The target was a DUF4304 domain-containing protein.

Target sequence: MKITQETISKLNELGYNVWADDKYGFVDMNDYNSATHIGIGTKSHSDDWFCKSFKTPKEKEVTVEWVLDKISKENRYKSLYEYLQKIADKHSISIYPASYGIGVASLFNRSKDIEMVSNKLHSLGLKFKNELSQGGWVYRFIVSKDSENMRVLESLKSA

Starting binder: MTAKELKKFGKRIAKDIKKNPKDKIGNQVAIEILEFELDKVLAGDGYTPKEQKELIKMIRSIMKLAEKVINN

Predicted structure:
């Protein structure tokens, strides 16, 4: 990717940890020239739904403004992510960023926990789709990152 | 997660990957979750440098195992 040390330093000054990355995290974290993604995280890991890699443009410089735009777009869905995390904290459920939404997954054949989360999502009216692995050891929901789910969440907070 | 909790989580995932070699969806979801945990380790906050180094090695090893299993 094309990124200057000045851009990295400015992102650090704004409170972001920055690293070189790829789809699988095998790139040396300091090797921006080989990287296809930029990793961005807050320095306070305790806040940390916001720790994500973004695919970088091939032919454009990665600027501070480009990175802040990516962060701003993700922050639109921060409250949905935090709400899902609260549901999962009582269960052995992983909440993670997926390509097409927010992943909500059970990895350890915890069908009771995943059923409780499914019933909660349904009762709240949140839009999601679900997948069960063939081995039955993984159950996953993809919760949509869209304006309807944000509207639903906002109405629940006002109640 | 603490480093200890993440090591235990990784060990359990590795066991389930080995037990379910034909479960491409399950192994792909495991990779996605481990990528997110790896991003948190790479961000560095909350882990010592020694813990980071150990966790990066472990997570990369498990994701490589899952990739092998998916491609087999």
């Amino acid at each position: 990717m094309k990124i200057t040390q000045e851009t990295i330093s400015k992102l650090n000054e704004l409170g972001y940890n920055v690293w070189a990355d790829d789809k699988y995290g095998f790139v040396d974290m300091n090797d921006y020239n080989s990287a296809t993604h930029i990793g961005i995280g807050t320095k306070s890991h305790s806040d940390d739904w916001f720790c994500k890699s973004f695919k970088t443009p091939k032919e454009k410089e990665v600027t501070v403004e480009w990175v802040l735009d990516k962060i701003s777009k993700e922050n639109r869905y921060k409250s949905l992510y935090e709400y899902l995390q609260k549901i999962a904290d009582k269960h052995s459920i992983s909440i993670y960023p997926a390509s097409y939404g927010i992943g909500v997954a059970s990895l350890f054949n915890r069908s009771k926990d995943i059923e409780m989360v499914s019933n909660k999502l349904h009762s709240l009216g949140l839009k999601f789709k679900n997948e069960l692995s063939q081995g039955g050891w993984v159950y996953r929901f993809i919760v949509s990152k869209d304006s309807e789910n944000m509207r639903v969440l906002e109405s629940l907070k006002s109640a | 997660m603490t480093a200890k909790e993440l090591k235990k989580f990784g060990k359990r995932i590795a066991k389930d990957i080995k037990k379910n070699p034909k479960d491409k969806i399950g192994n792909q979801v495991a990779i996605e979750i481990l990528e997110f945990e790896l991003d948190k380790v790479l961000a560095g906050d909350g882990y010592t440098p020694k813990e980071q180094k150990e966790l990066i090695k472990m997570i990369r090893s498990i994701m490589k195992l899952a990739e092998k299993v998916i491609n087999n």

All structures and changes in binding described here were computed, not measured.

Round 1 combined R60F and E67L in helix 3 of the binder, and the variant was predicted to bind more weakly than its parent, the starting design. Arg60 had hydrogen-bonded to the backbone of target Gly25 and rested against Phe26, whereas Glu67 only grazed target Tyr24. The variant could not be placed reliably. Phenylalanine cannot donate that side-chain hydrogen bond, a plausible cost, although neither mutation was tested alone.

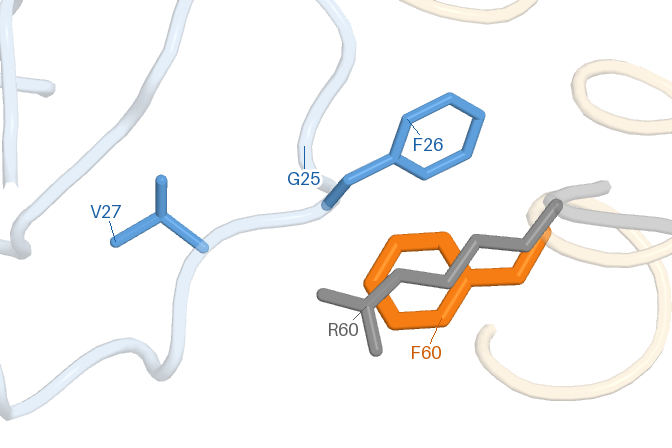
R60F beside target Gly25, Phe26 and Val27, with the old side chain in gray, the new one in orange and target residues in blue. Dashes in these pictures mark polar contacts in a single prediction; the description keeps to bonds found in a majority of the models.

In round 2, K40Y in helix 2 was expected to hurt. Lys40 had lain against target Cys51, and no dependable complex emerged with tyrosine. A flexible, positive side chain may suit this spot, near target Asp48, better than a bulky neutral ring.

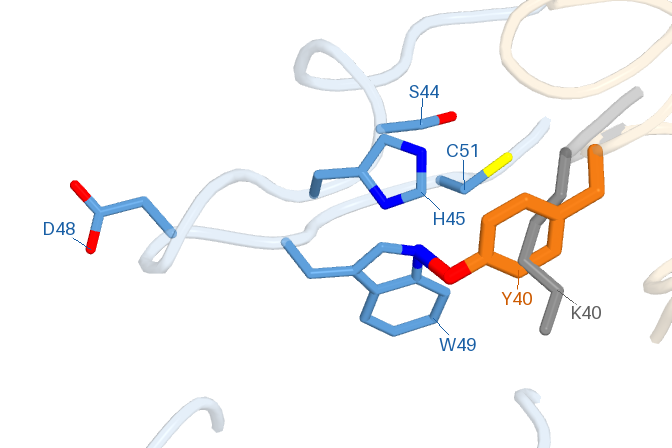
K40Y with target His45, Asp48, Trp49 and Cys51.

Round 3 paired E32S in helix 2 with R60A in helix 3 and was predicted to be very harmful. Glu32 had packed against and hydrogen-bonded to target Tyr96 while forming a salt bridge with Arg140. The variant's position was uncertain, but the shorter, uncharged residues probably gave up both that network and the link from binder Arg60 to target Gly25. Their separate costs were unknown.

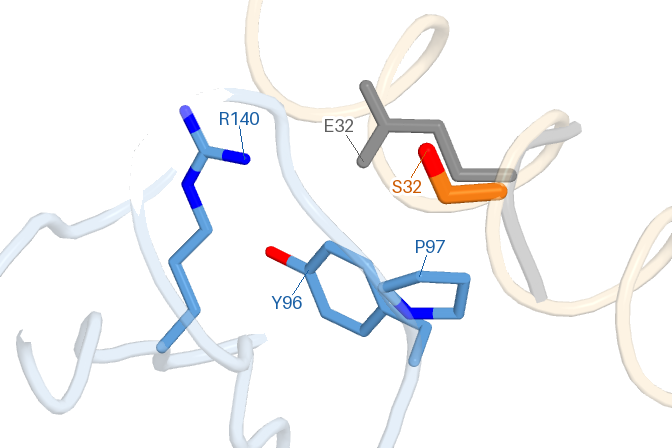
E32S near target Tyr96, Pro97 and Arg140.

With R12M in helix 1 and E32W in helix 2, the round 4 variant was predicted to bind much more weakly. Arg12 had touched target Phe108 while lying close to the like charge of Arg110. Any relief of that repulsion may have been outweighed by losing the salt bridge to target Arg140, but there was no trustworthy structure in which to check this.

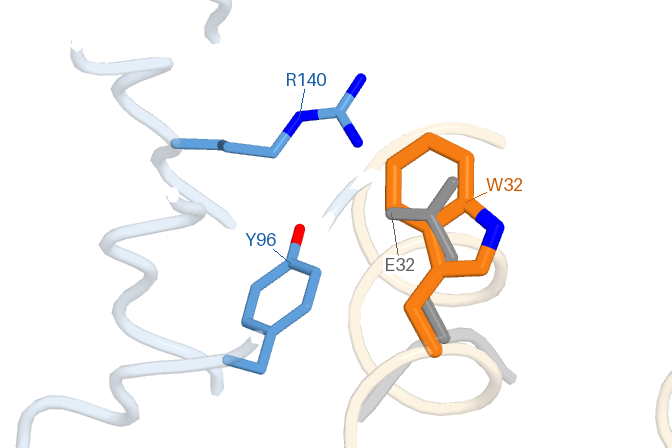
E32W laid onto the earlier design's pose, with target Tyr96 and Arg140.

Round 5 tested I59M in helix 3, which was predicted to be harmless but no improvement. Neither side chain made lasting contact with the target, consistent with the neutral result, although contacts shifted elsewhere. The starting design remained the parent.

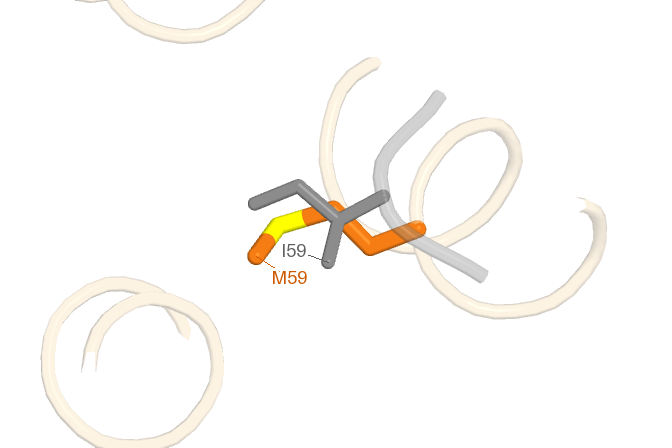
I59M, with no target residue close enough to be drawn.

F36M in helix 2, tried in round 6, left predicted binding about the same and was not retained. Methionine lay against target Tyr96 and Pro97 as phenylalanine had, and binder Val29 also reached Tyr96. An aromatic ring therefore seemed dispensable here.

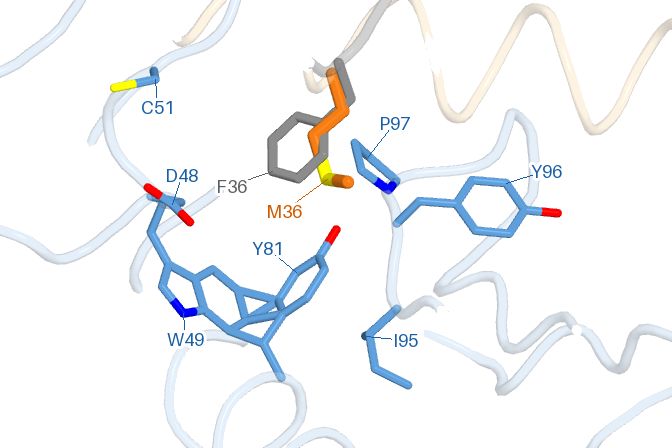
F36M among target Cys51, Tyr81, Tyr96 and Pro97.

Round 7 introduced E32L in helix 2 and E67D in helix 3, which together were expected to hurt badly. No reliable binding mode was found. Leucine can reproduce neither the hydrogen bond to target Tyr96 nor the salt bridge to Arg140. Every variant lacking binder Glu32 had fared very poorly, which suggested a need for its carboxylate, though each also carried a second mutation.

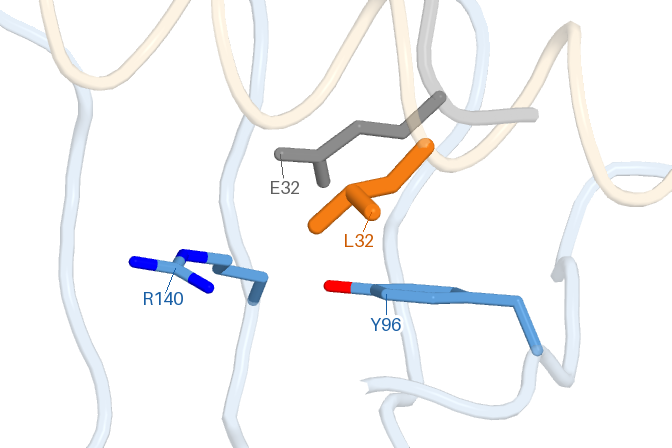
E32L next to target Tyr96 and Arg140.

In round 8, the helix 2 mutation F36L was predicted to be harmful. The variant had no well-defined placement on the target. Because methionine had been tolerated, shape was a likelier cause than lost aromaticity: the shorter, branched leucine may fit less well over target Tyr96 and Pro97.

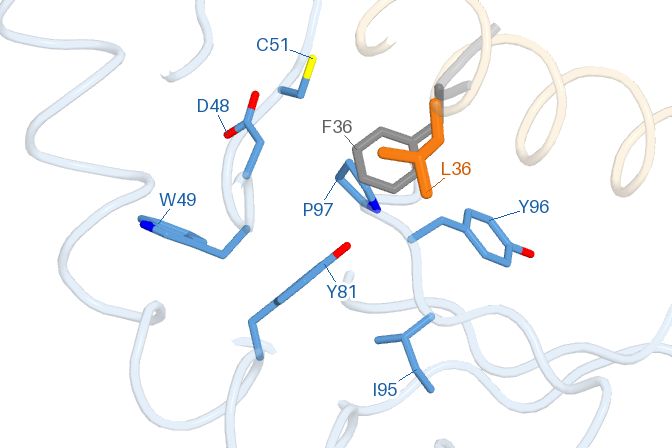
F36L among target Cys51, Tyr81, Tyr96 and Pro97.

Round 9 placed L42K in helix 2, and this variant was predicted to bind more tightly. Leu42 had rested on target Trp19 and Met29. Lysine kept those contacts and added a salt bridge to target Asp21, while binder Asp45 lost a hydrogen bond to the backbone of target His45. The gain probably arose because lysine offers a hydrocarbon stem for packing and a charged tip for the adjacent acid. The L42K design became the parent.

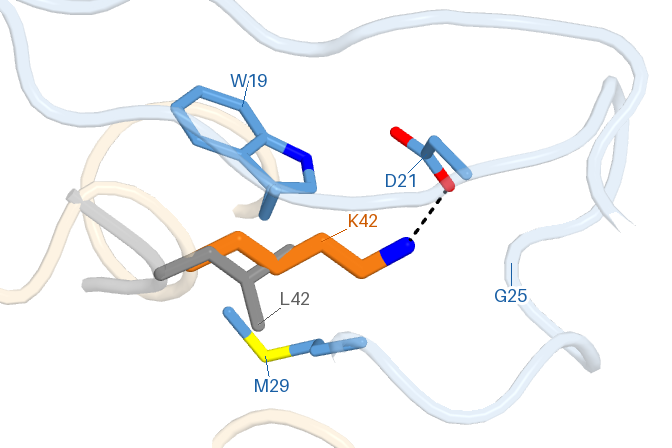
L42K with target Trp19, Asp21 and Met29.

D39T in helix 2 followed in round 10 and was expected neither to help nor to hurt. Asp39 had contacted target Trp19 and Cys51 while sitting near the like charge of Asp21. Threonine preserved the packing, removed the charge and also touched target Lys52. These seemingly favorable changes brought no clear benefit, so the parent kept Asp39.

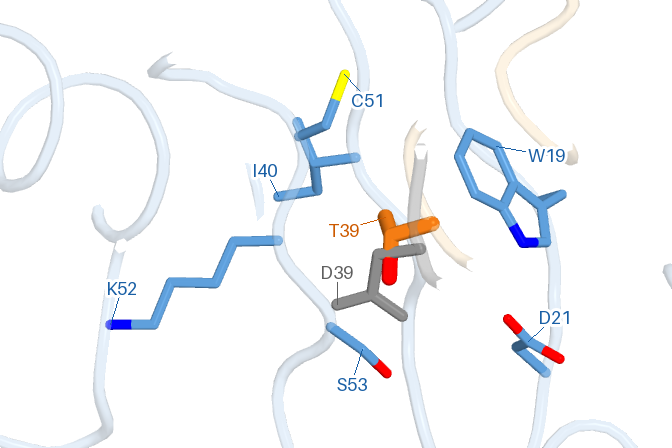
D39T beside target Trp19, Asp21, Cys51 and Lys52.

Round 11 combined D16K in helix 1 with G26A in helix 2, a pair predicted to be helpful. Asp16 had touched target Trp137, and lysine reached Phe108 as well. Where Gly26 had only brushed the target, alanine settled against Trp137 and Val138. Binder Ala30 also met target Trp137, and binder Glu35 gained a salt bridge to target Lys23 and a hydrogen bond to Tyr24. Meanwhile, binder Asp23 lost hydrogen bonds to target Ser133, Gly135 and Trp137. Fuller nonpolar packing and alanine's preference for helices could explain the gain, but neither mutation could be credited alone. Both were carried forward.

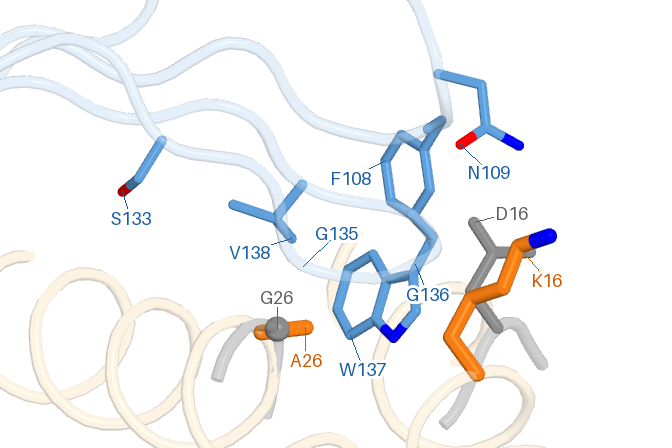
G26A and D16K with target Phe108, Trp137 and Val138.

The round 12 variant, carrying I25L in helix 2, was predicted to bind more weakly and was dropped. Ile25 had lain against target Gly135, whereas leucine contacted Glu131 and Ser133. Binder Asp23 gained hydrogen bonds to target Ser133 and Gln134, but binder Ala30 parted from target Trp137. The altered branching may have shifted the binder unfavorably along this loop.

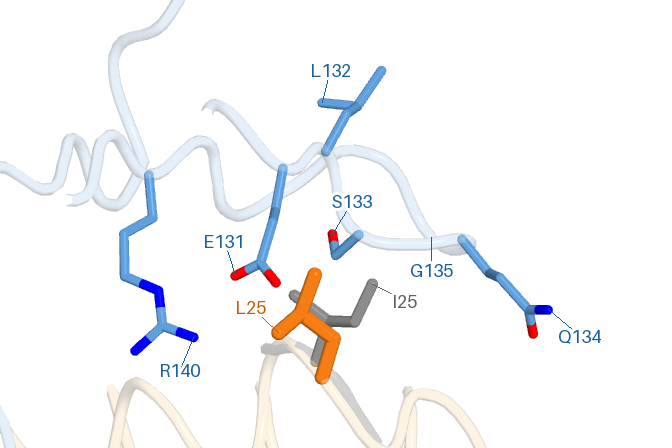
I25L near target Glu131, Ser133 and Gly135.

In round 13, F9L in helix 1 was expected to help. Phe9 had touched target Leu107 and Phe108, and leucine retained only Phe108. Binder Glu35 also lost its polar links to target Lys23 and Tyr24, so the contacts did not explain the improvement. The mutation was added to the parent.

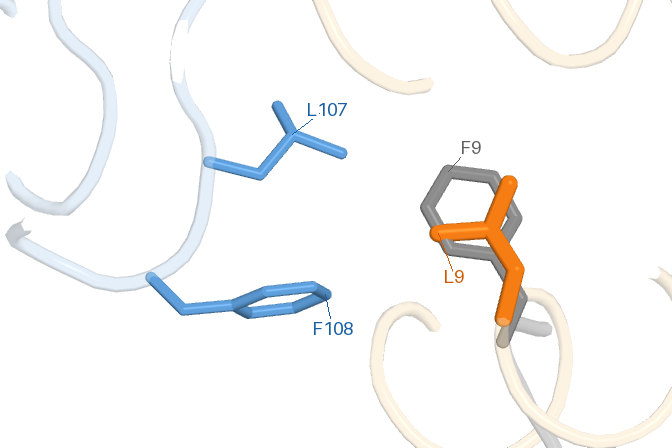
F9L beside target Leu107 and Phe108.

Round 14 tested L38Q in helix 2, which was predicted to be very harmful and was not kept. Leu38 had no persistent contact with the target, and glutamine merely skimmed target Tyr24 and Gly25. Farther away, binder Asp23 left target Gly136 and Trp137, and the backbone hydrogen bond between binder Ala26 and target Gly135 disappeared. Leucine may have supported the binder's own fold in a way that a polar residue could not.

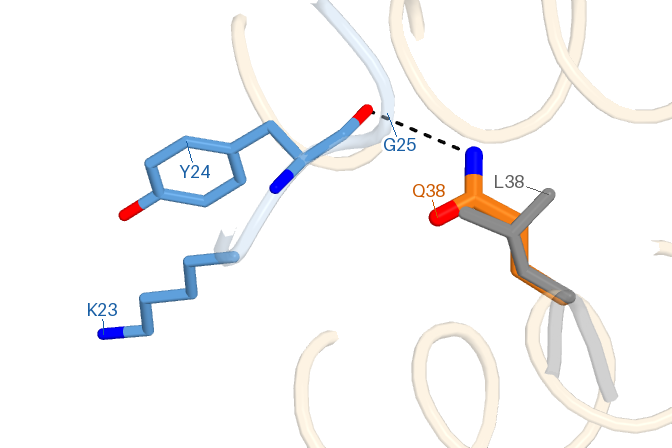
L38Q with target Lys23, Tyr24 and Gly25.

I13Y in helix 1, the round 15 mutation, gave a variant predicted to bind much more weakly. Ile13 had spanned target Leu107, Phe108 and Trp137. Tyrosine lost Phe108, and the contacts of binder Asp23 and Ile25 with the target's Trp137 loop were disturbed. Its large, polar-tipped ring probably fitted this hydrophobic patch poorly, and the parent was unchanged.

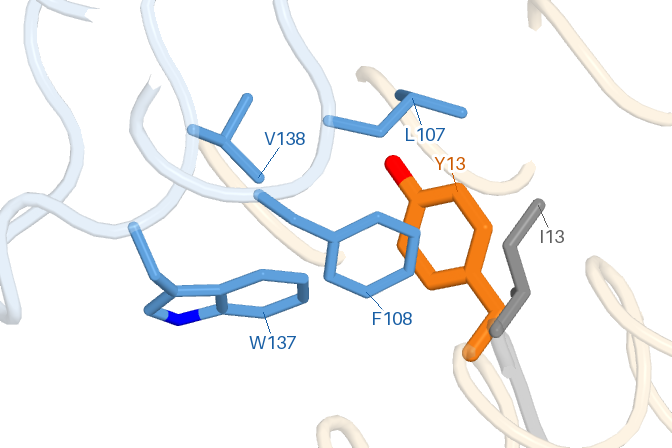
I13Y among target Leu107, Phe108, Trp137 and Val138.

Round 16 paired I17K in helix 1 with A30Q in helix 2 and was expected to hurt severely. Ile17 had grazed target Trp137, whereas lysine made no sustained contact. Gln30 still touched Trp137, as alanine had. However, binder Ile13 lost target Leu107 and Phe108, and binder Lys16 also lost Phe108. The new polar side chains may have disrupted packing around this patch, though their effects could not be separated. Both were discarded.

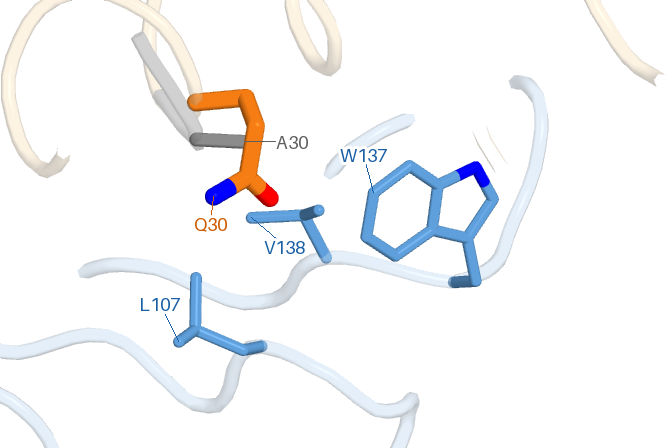
A30Q near target Leu107, Trp137 and Val138.

The best design was thus the round 13 variant, carrying F9L, D16K, G26A and L42K. It was predicted to bind much more tightly than the starting design, and its interface was modelled with confidence.

Final binder: MTAKELKKLGKRIAKKIKKNPKDKIANQVAIEILEFELDKVKAGDGYTPKEQKELIKMIRSIMKLAEKVINN

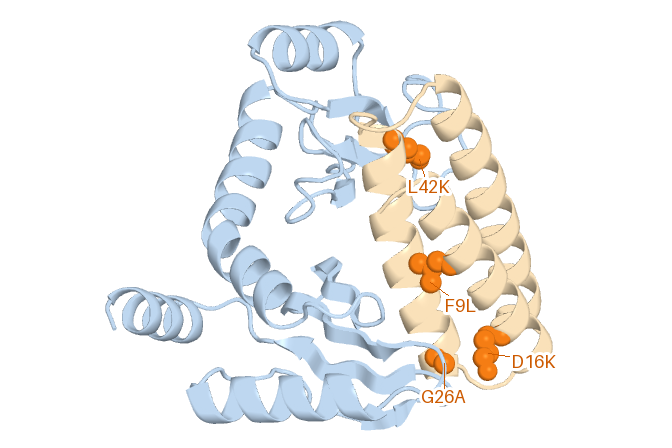
The whole final complex, with the target in pale blue, the binder in pale orange and side chains that differ from the start as orange spheres.

Overall, the predictions favored close nonpolar packing over target Leu107, Phe108, Trp137 and Val138. The binder supplied it through aliphatic Leu9 and Ile13, the long side chains of Arg12 and Lys16, and small Ala26 and Ala30, with Ile25 against neighboring target Gly135. Along helix 2, binder Val29 and Ile33 covered the target's strands, and position 36 suited phenylalanine or methionine against target Tyr96 and Pro97. Complementary charges accompanied this packing in the final model: binder Glu32, Lys40 and Lys42 paired with target Arg140, Asp48 and Asp21, respectively. Binder Arg60 added a hydrogen bond to the backbone of target Gly25.

The predictions disfavored tyrosine at binder positions 13 and 40, leucine at 25 and 36, and glutamine in place of Leu38, even though that leucine lay outside the interface. On the less direct evidence of paired mutations, they also argued against replacing Glu32 or Arg60 and against long polar side chains at positions 17 and 30.